The target is thioredoxin from Sinobacterium caligoides.

Target sequence: MQESLPAYQKDLAVILEHIDRRDSFVLNIVADWCTDCTERQAPLMAGFVERLNDESILTVQLLAQHEKNEYLSPEHCSFVAKLGGHGFPRTVAFINGIADSESYVEVVEEHTMKKLADKFIQKLRAN

Starting nanobody, numbered sequentially along the chain: DVQLQASGGGSVQAGGSLRLSCVASQNISIFAILGWYRQVPGSQRERVALIFLSLKKYAGSVEGRFTISRDNAKNSIYLQMNNLKPEDSAVYYCRALDKKLYWGQGTQVTVSS

Predicted structure:
Amino acid sequence: MQESLPAYQKDLAVILEHIDRRDSFVLNIVADWCTDCTERQAPLMAGFVERLNDESILTVQLLAQHEKNEYLSPEHCSFVAKLGGHGFPRTVAFINGIADSESYVEVVEEHTMKKLADKFIQKLRAN
Amino acid sequence: DVQLQASGGGSVQAGGSLRLSCVASQNISIFAILGWYRQVPGSQRERVALIFLSLKKYAGSVEGRFTISRDNAKNSIYLQMNNLKPEDSAVYYCRALDKKLYWGQGTQVTVSS
């Protein structure tokens, strides 16, 4: 059986809707060619998402590229550039539709993922 | 800070057309999510349309009748409203969302039967 896409992976249009509605949420940005994304972070993502969802924090993932240096669309390219550009995996909080000034690149180990989830819980609960 | 100036409202008969314009005081980033919202007194503002580069989305009630567009050279956002109905009567606001949220002042649209 072929693996399906994770339930937390969403199209850009869905993510733009959350932003436009002024939602607060966590966004994880990945690329298919990125081994830090696919081999290191991916096995940890379900636990990370579950931890955040248990705190009622919406957590979604955007696939930016299938291949290196080739965004899925010009809109993907512009959106990722807005959030800090090339650097995968990237994780960033949105607070009332505004991206937080800090984003976290290459957080790919279990202990740092747990610390990152705790940081987002603290940050988004206060909002 | 960016200031948004909306215009083009007015009174029309049902079935008519209006074109709203929103001019920004400074260049609008290509990364901004731009939109038009409307509000009837006593209700919450509702989104009518948004645009991000070439990606456009519309409220179901206006799909097929309204068109959002942008002209980066003129720092402007437009809403072409065709086949207007009395339920389209509202104050219309433009909005830009980038690193900050910017609202224009409203322009009144009144559609009489």

The structures and binding effects described here may be plausible, but all are computed and none is measured.

The first mutant is L55Y, in the nanobody's CDR2, where Leu55 rests against the target's Leu16 and Glu75. Predicted affinity holds about level, and the parent sequence, the best design so far, stays as it is. The tyrosine touches target Ala13 and Leu16, with a backbone hydrogen bond to Glu75. A ring seems to cover this surface about as well as leucine.

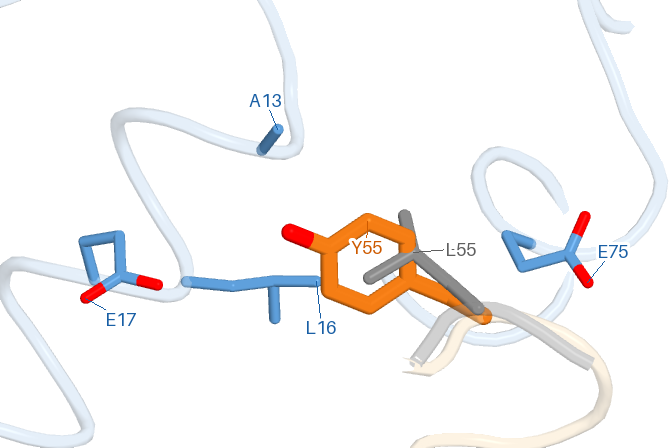
L55Y beside target Ala13, Leu16, Glu17 and Glu75, with the old side chain in gray, the new one in orange and target residues in blue. Only one of the repeated predictions is pictured each time, with dashes for its possible hydrogen bonds; the description keeps to bonds found in a majority of the models.

Next comes S54E+K99N. Ser54 in CDR2 hydrogen-bonds to target Glu75 through both backbone and side chain, while Lys99 in CDR3 only grazes target Ile98. Predicted affinity rises sharply, and this becomes the parent sequence. Glu54 keeps just the backbone bond, Asn99 brushes target Lys82 and Ile98, and the nanobody's Phe31 loses a backbone bond to Lys82. These contacts don't explain the gain, and neither change can be credited alone.

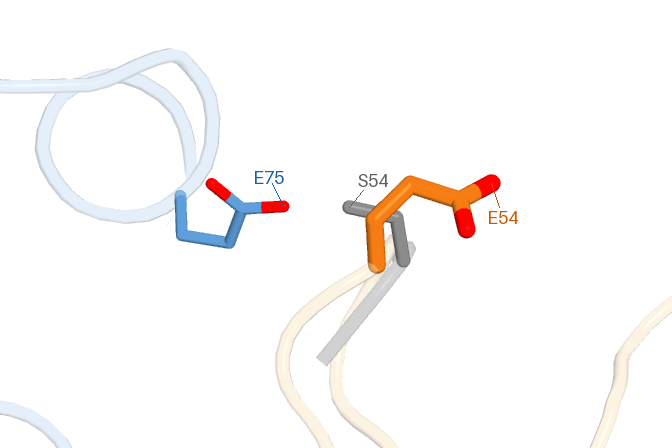
S54E with target Glu75.

F31I alters a CDR1 phenylalanine that lies against Ser78 and Lys82 on a target helix. Predicted affinity falls. Isoleucine reaches the same two residues, so the difference may be one of shape, with a flat ring covering them better than a branched chain.

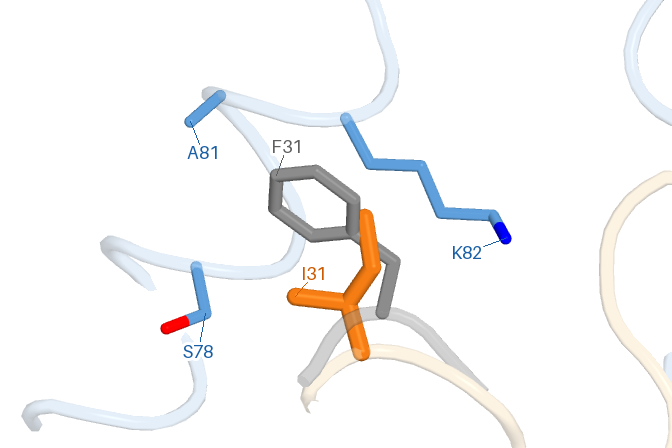
F31I with target Ser78, Ala81 and Lys82.

F52W+R95H changes two loops at once. Phe52 in CDR2 sits among the target's Leu16, Glu75, Ser78 and Phe79, and Arg95 in CDR3 holds target Asp20 by a salt bridge and a hydrogen bond to its backbone. Predicted affinity falls steeply, and no reliable binding arrangement emerges. Tryptophan may be too bulky, or histidine too short and weakly charged, but the pair cannot tell us which.

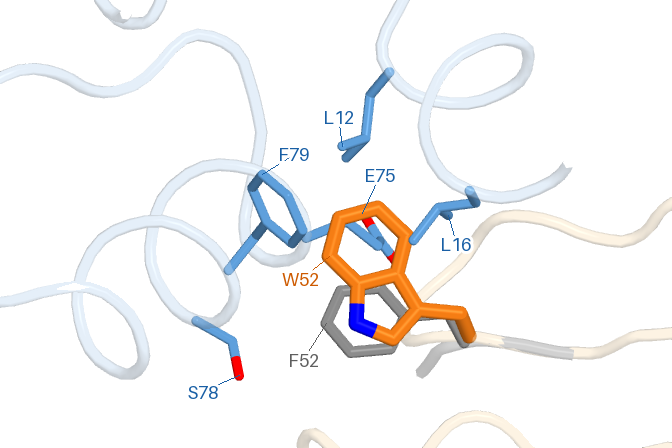
F52W, overlaid on the parent's pose, with target Leu12, Leu16, Glu75, Ser78 and Phe79.

F31N puts a small polar side chain where the phenylalanine meets target Ser78 and Lys82. The result is a fall in predicted affinity. Asn31 hydrogen-bonds to Ser78 and still touches Lys82, while the nanobody's Leu55 loses contact with target Ala13. One hydrogen bond apparently cannot make up for the ring's broad surface.

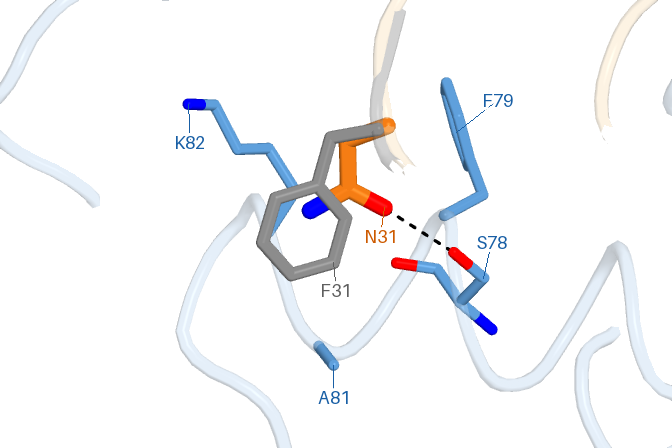
F31N with target Ser78, Phe79, Ala81 and Lys82.

F52Y adds a hydroxyl to the ring nestled among target Leu16, Glu75, Ser78 and Phe79. Predicted affinity falls. The tyrosine keeps its packing against Leu16, Glu75 and Phe79, and hydrogen-bonds to Ser78 and the backbone of Phe79. Burying a hydroxyl means stripping away its water, and in a site that may already be snug, the new bonds probably don't repay that cost.

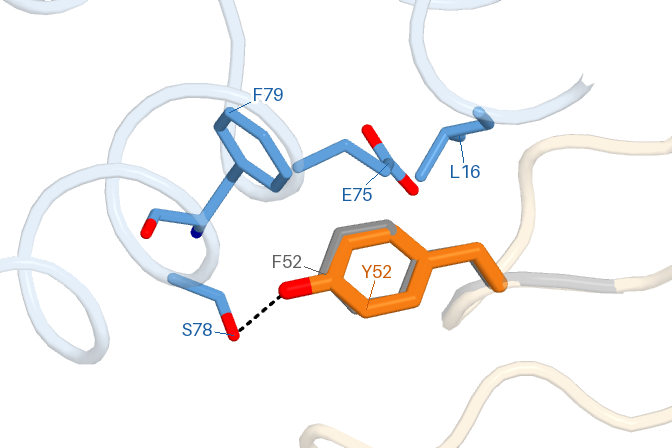
F52Y with target Leu16, Glu75, Ser78 and Phe79.

R95Y replaces the arginine that grips both the side chain and backbone of target Asp20. Predicted affinity falls a long way, leaving the nanobody's placement uncertain. Tyrosine cannot form a salt bridge, which suggests that arginine's long reach and positive charge matter here.

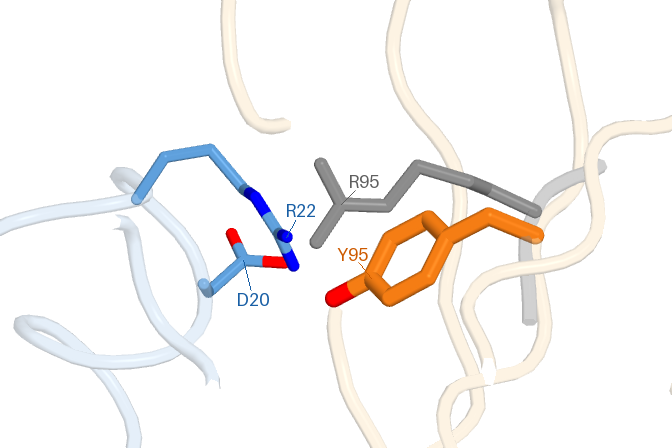
R95Y with target Asp20 and Arg22.

K57S shortens a CDR2 lysine that leans on target Glu17. There is little change in predicted affinity, and the parent sequence stands. Ser57 touches Glu17 and hydrogen-bonds to it. The nanobody's Leu50 and Arg95 gain packing on target Glu17 and Asp20 respectively, while its Arg47 loses a salt bridge to Asp20. A positive charge at position 57 looks dispensable, even beside an acid.

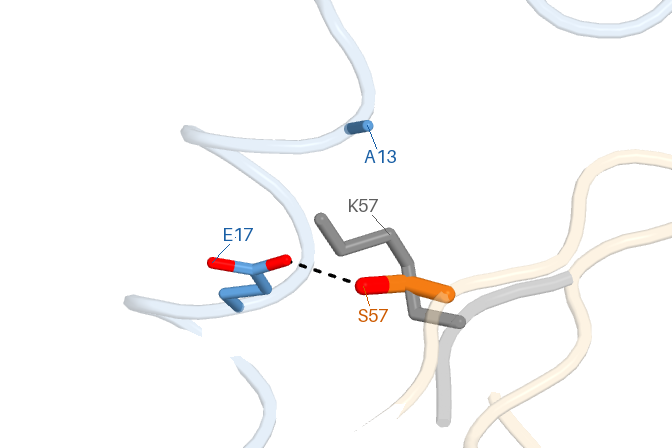
K57S with target Ala13 and Glu17.

In L97M, the change is to a CDR3 leucine in contact with target Ile19. Predicted affinity falls sharply. Methionine still meets Ile19 and also reaches the target's loop residues Arg22 and Gly97, so lost contact is not the explanation. Its flexible chain may cost more to hold still than leucine's compact one.

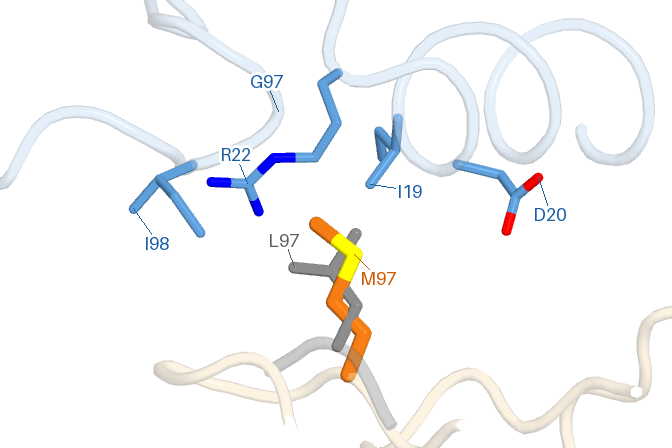
L97M with target Ile19, Asp20, Arg22, Gly97 and Ile98.

L55R places a charge where the parent's leucine touches target Leu12, Ala13, Leu16 and Glu75. A large fall in predicted affinity follows, with no dependable model of the complex. Despite the nearby glutamate, this patch is mostly nonpolar, which would explain why it accepts leucine or tyrosine but not arginine.

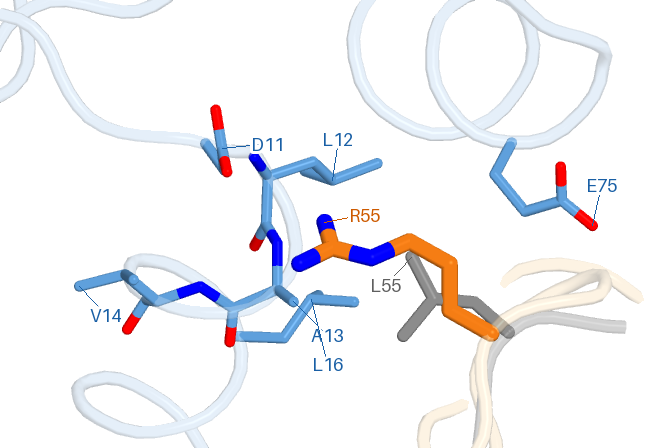
L55R, overlaid on the parent's pose, with target residues including Leu12, Ala13, Leu16 and Glu75.

I33V+D98E pairs two conservative changes. Ile33 in CDR1 presses on target Leu16 and Ile19, and Asp98 in CDR3 forms a salt bridge with target Lys82. Predicted affinity falls heavily, and the nanobody finds no convincing position. Removing a carbon at 33 could leave a gap, and adding one at 98 could misalign the salt bridge. Either or both may be responsible.

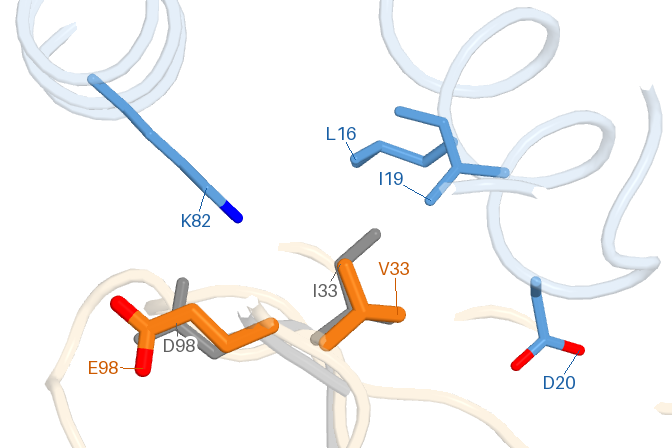
I33V+D98E with target Leu16, Ile19, Asp20 and Lys82.

I33Y brings a larger side chain to the same isoleucine's spot against target Leu16 and Ile19. Again predicted affinity falls far, and the binding geometry is unresolved. A rigid ring with a polar tip probably does not fit so close to the target helix.

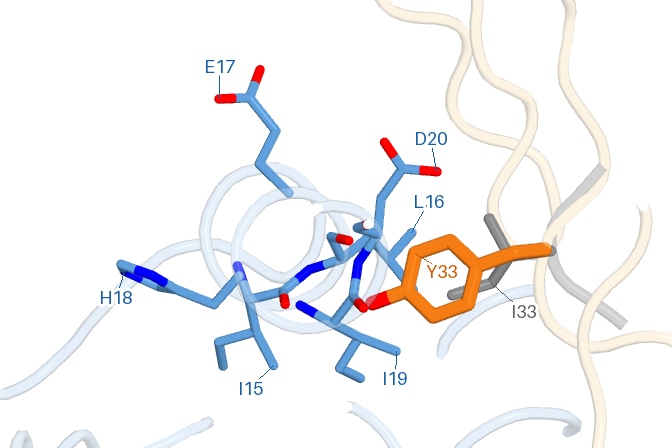
I33Y, overlaid on the parent's pose, with the target stretch from Ile15 to Asp20.

F52V trades the ring between target Leu16, Glu75, Ser78 and Phe79 for a small branched group. Predicted affinity falls steeply, with no trustworthy pose to inspect. Valine is hydrophobic but likely too short to span these residues. Together with the tyrosine mutant, this points to a need for both the right size and a nonpolar tip.

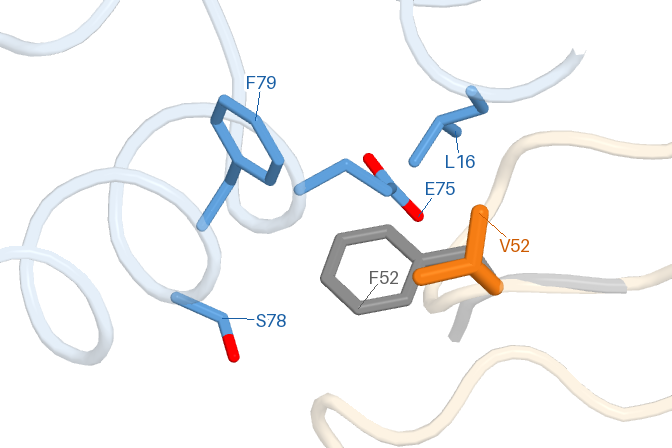
F52V, overlaid on the parent's pose, with target Leu16, Glu75, Ser78 and Phe79.

K56A trims a CDR2 lysine that has no consistent contact with the target. Predicted affinity rises, and the change joins S54E+K99N in the parent sequence. Ala56 makes no lasting contact either, though the nanobody's Leu50 now touches target Glu17. The benefit is presumably indirect, perhaps through how the loop sits, and the contacts leave the cause open.

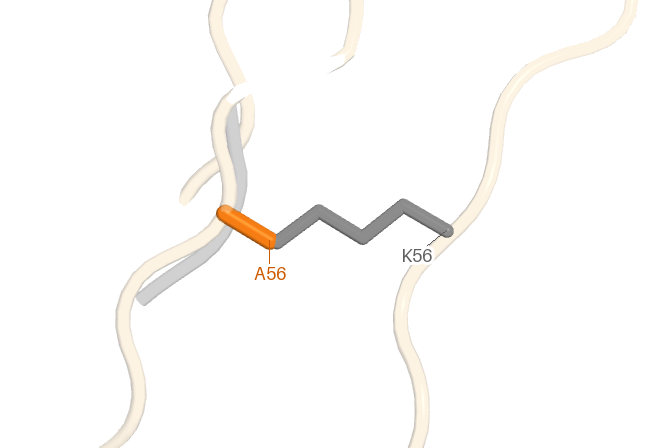
K56A, with no target residue close enough to be drawn.

F31I+F52L swaps two rings for aliphatic chains: Phe31, on target Ser78 and Lys82, and Phe52, among target Leu16, Glu75, Ser78 and Phe79. The fall in predicted affinity is large, and no well-defined complex forms in the model. F31I alone cost less on the previous parent, so leucine at 52 probably adds to the damage, although it is not tested by itself.

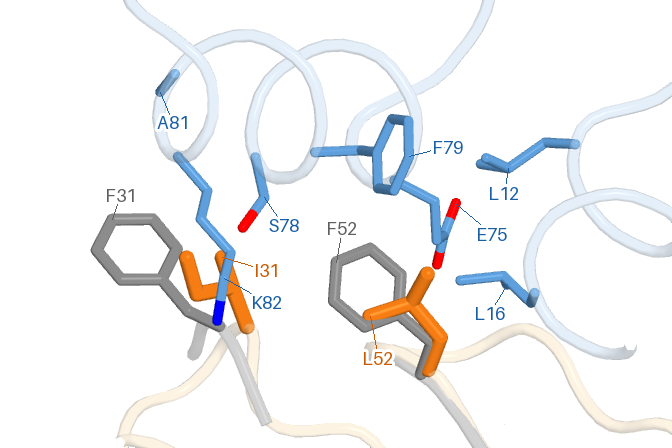
F31I+F52L, overlaid on the parent's pose, with target residues including Leu16, Glu75, Ser78, Phe79 and Lys82.

K57L changes a lysine that, in the current parent, only skims target Glu17. Predicted affinity rises, and Leu57 is carried forward. It packs against target Ala13 and Glu17. The nanobody's Leu53 picks up target Pro74, while its Leu50 and Leu55 let go of target Glu17 and Ala13 respectively. Leucine likely covers the alanine and the glutamate's carbon stem better than a mobile lysine or a small serine can.

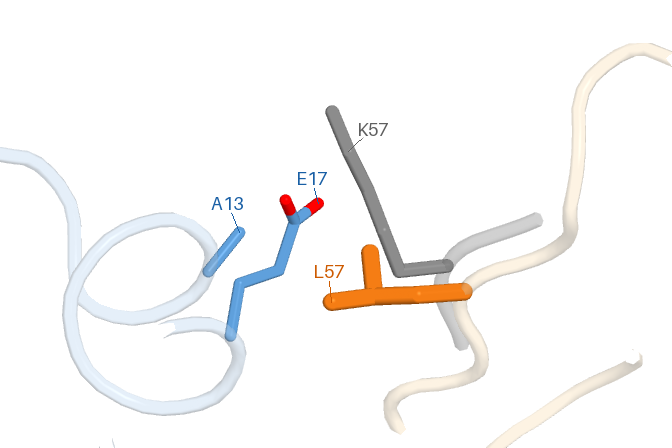
K57L with target Ala13 and Glu17.

F31Y adds a hydroxyl to the ring now lying across target Ser78, Ala81 and Lys82. Predicted affinity is essentially unchanged, so the parent sequence keeps its phenylalanine. Tyr31 contacts Ser78 and Lys82 but not Ala81. Since tyrosine holds up where isoleucine and asparagine do not, the aromatic ring seems to be what counts.

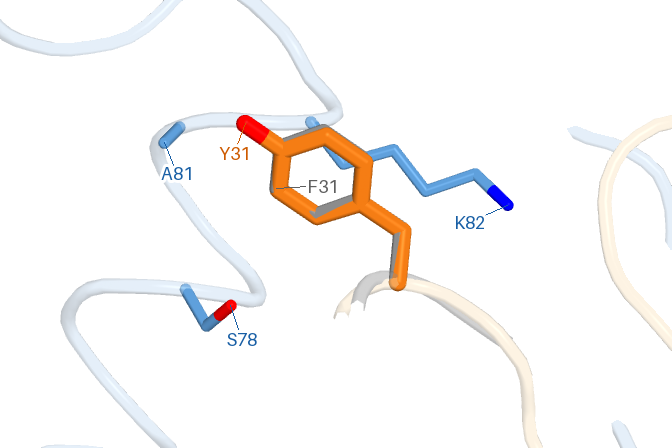
F31Y with target Ser78, Ala81 and Lys82.

The best design overall is S54E+K56A+K57L+K99N, with a confidently modelled interface and a predicted affinity far above that of the starting nanobody.

Its sequence: DVQLQASGGGSVQAGGSLRLSCVASQNISIFAILGWYRQVPGSQRERVALIFLELALYAGSVEGRFTISRDNAKNSIYLQMNNLKPEDSAVYYCRALDNKLYWGQGTQVTVSS

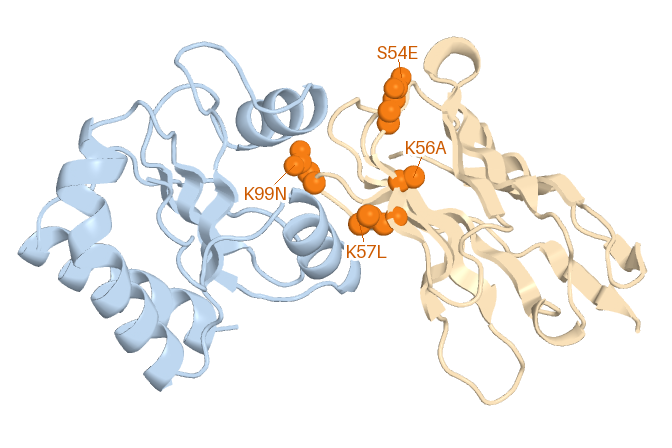
The final complex, with the target in pale blue, the nanobody in pale orange and the changed side chains as orange spheres.

Against this thioredoxin, the predictions favor closely fitted hydrophobic side chains on two helical stretches of the target, Leu12 to Asp20 and Pro74 to Lys82. The nanobody's Phe52 bridges them and does better than tyrosine or valine. Ile33 on target Leu16 and Ile19, and Leu97 on target Ile19, are best kept. Nanobody position 31 wants an aromatic ring over target Ser78 and Lys82, position 55 takes leucine or tyrosine against target Leu16, and position 57 prefers leucine over target Ala13 and Glu17.

Among polar contacts, the predictions favor keeping the nanobody's Arg95 on target Asp20. The best design also retains Tyr37 bonded to target Asp20, Arg47 paired with target Glu17 and Asp98 paired with target Lys82, though none of these is tested alone. Ala56 and the Glu54 and Asn99 pair help for reasons that remain unclear. The changes to avoid on the nanobody are arginine at 55, a bulky ring at 33, methionine at 97, loss of the ring at 31 or 52, and loss of Arg95. Extra contacts or hydrogen bonds do not by themselves raise predicted affinity on this surface, where the shape of the side chain appears to matter more.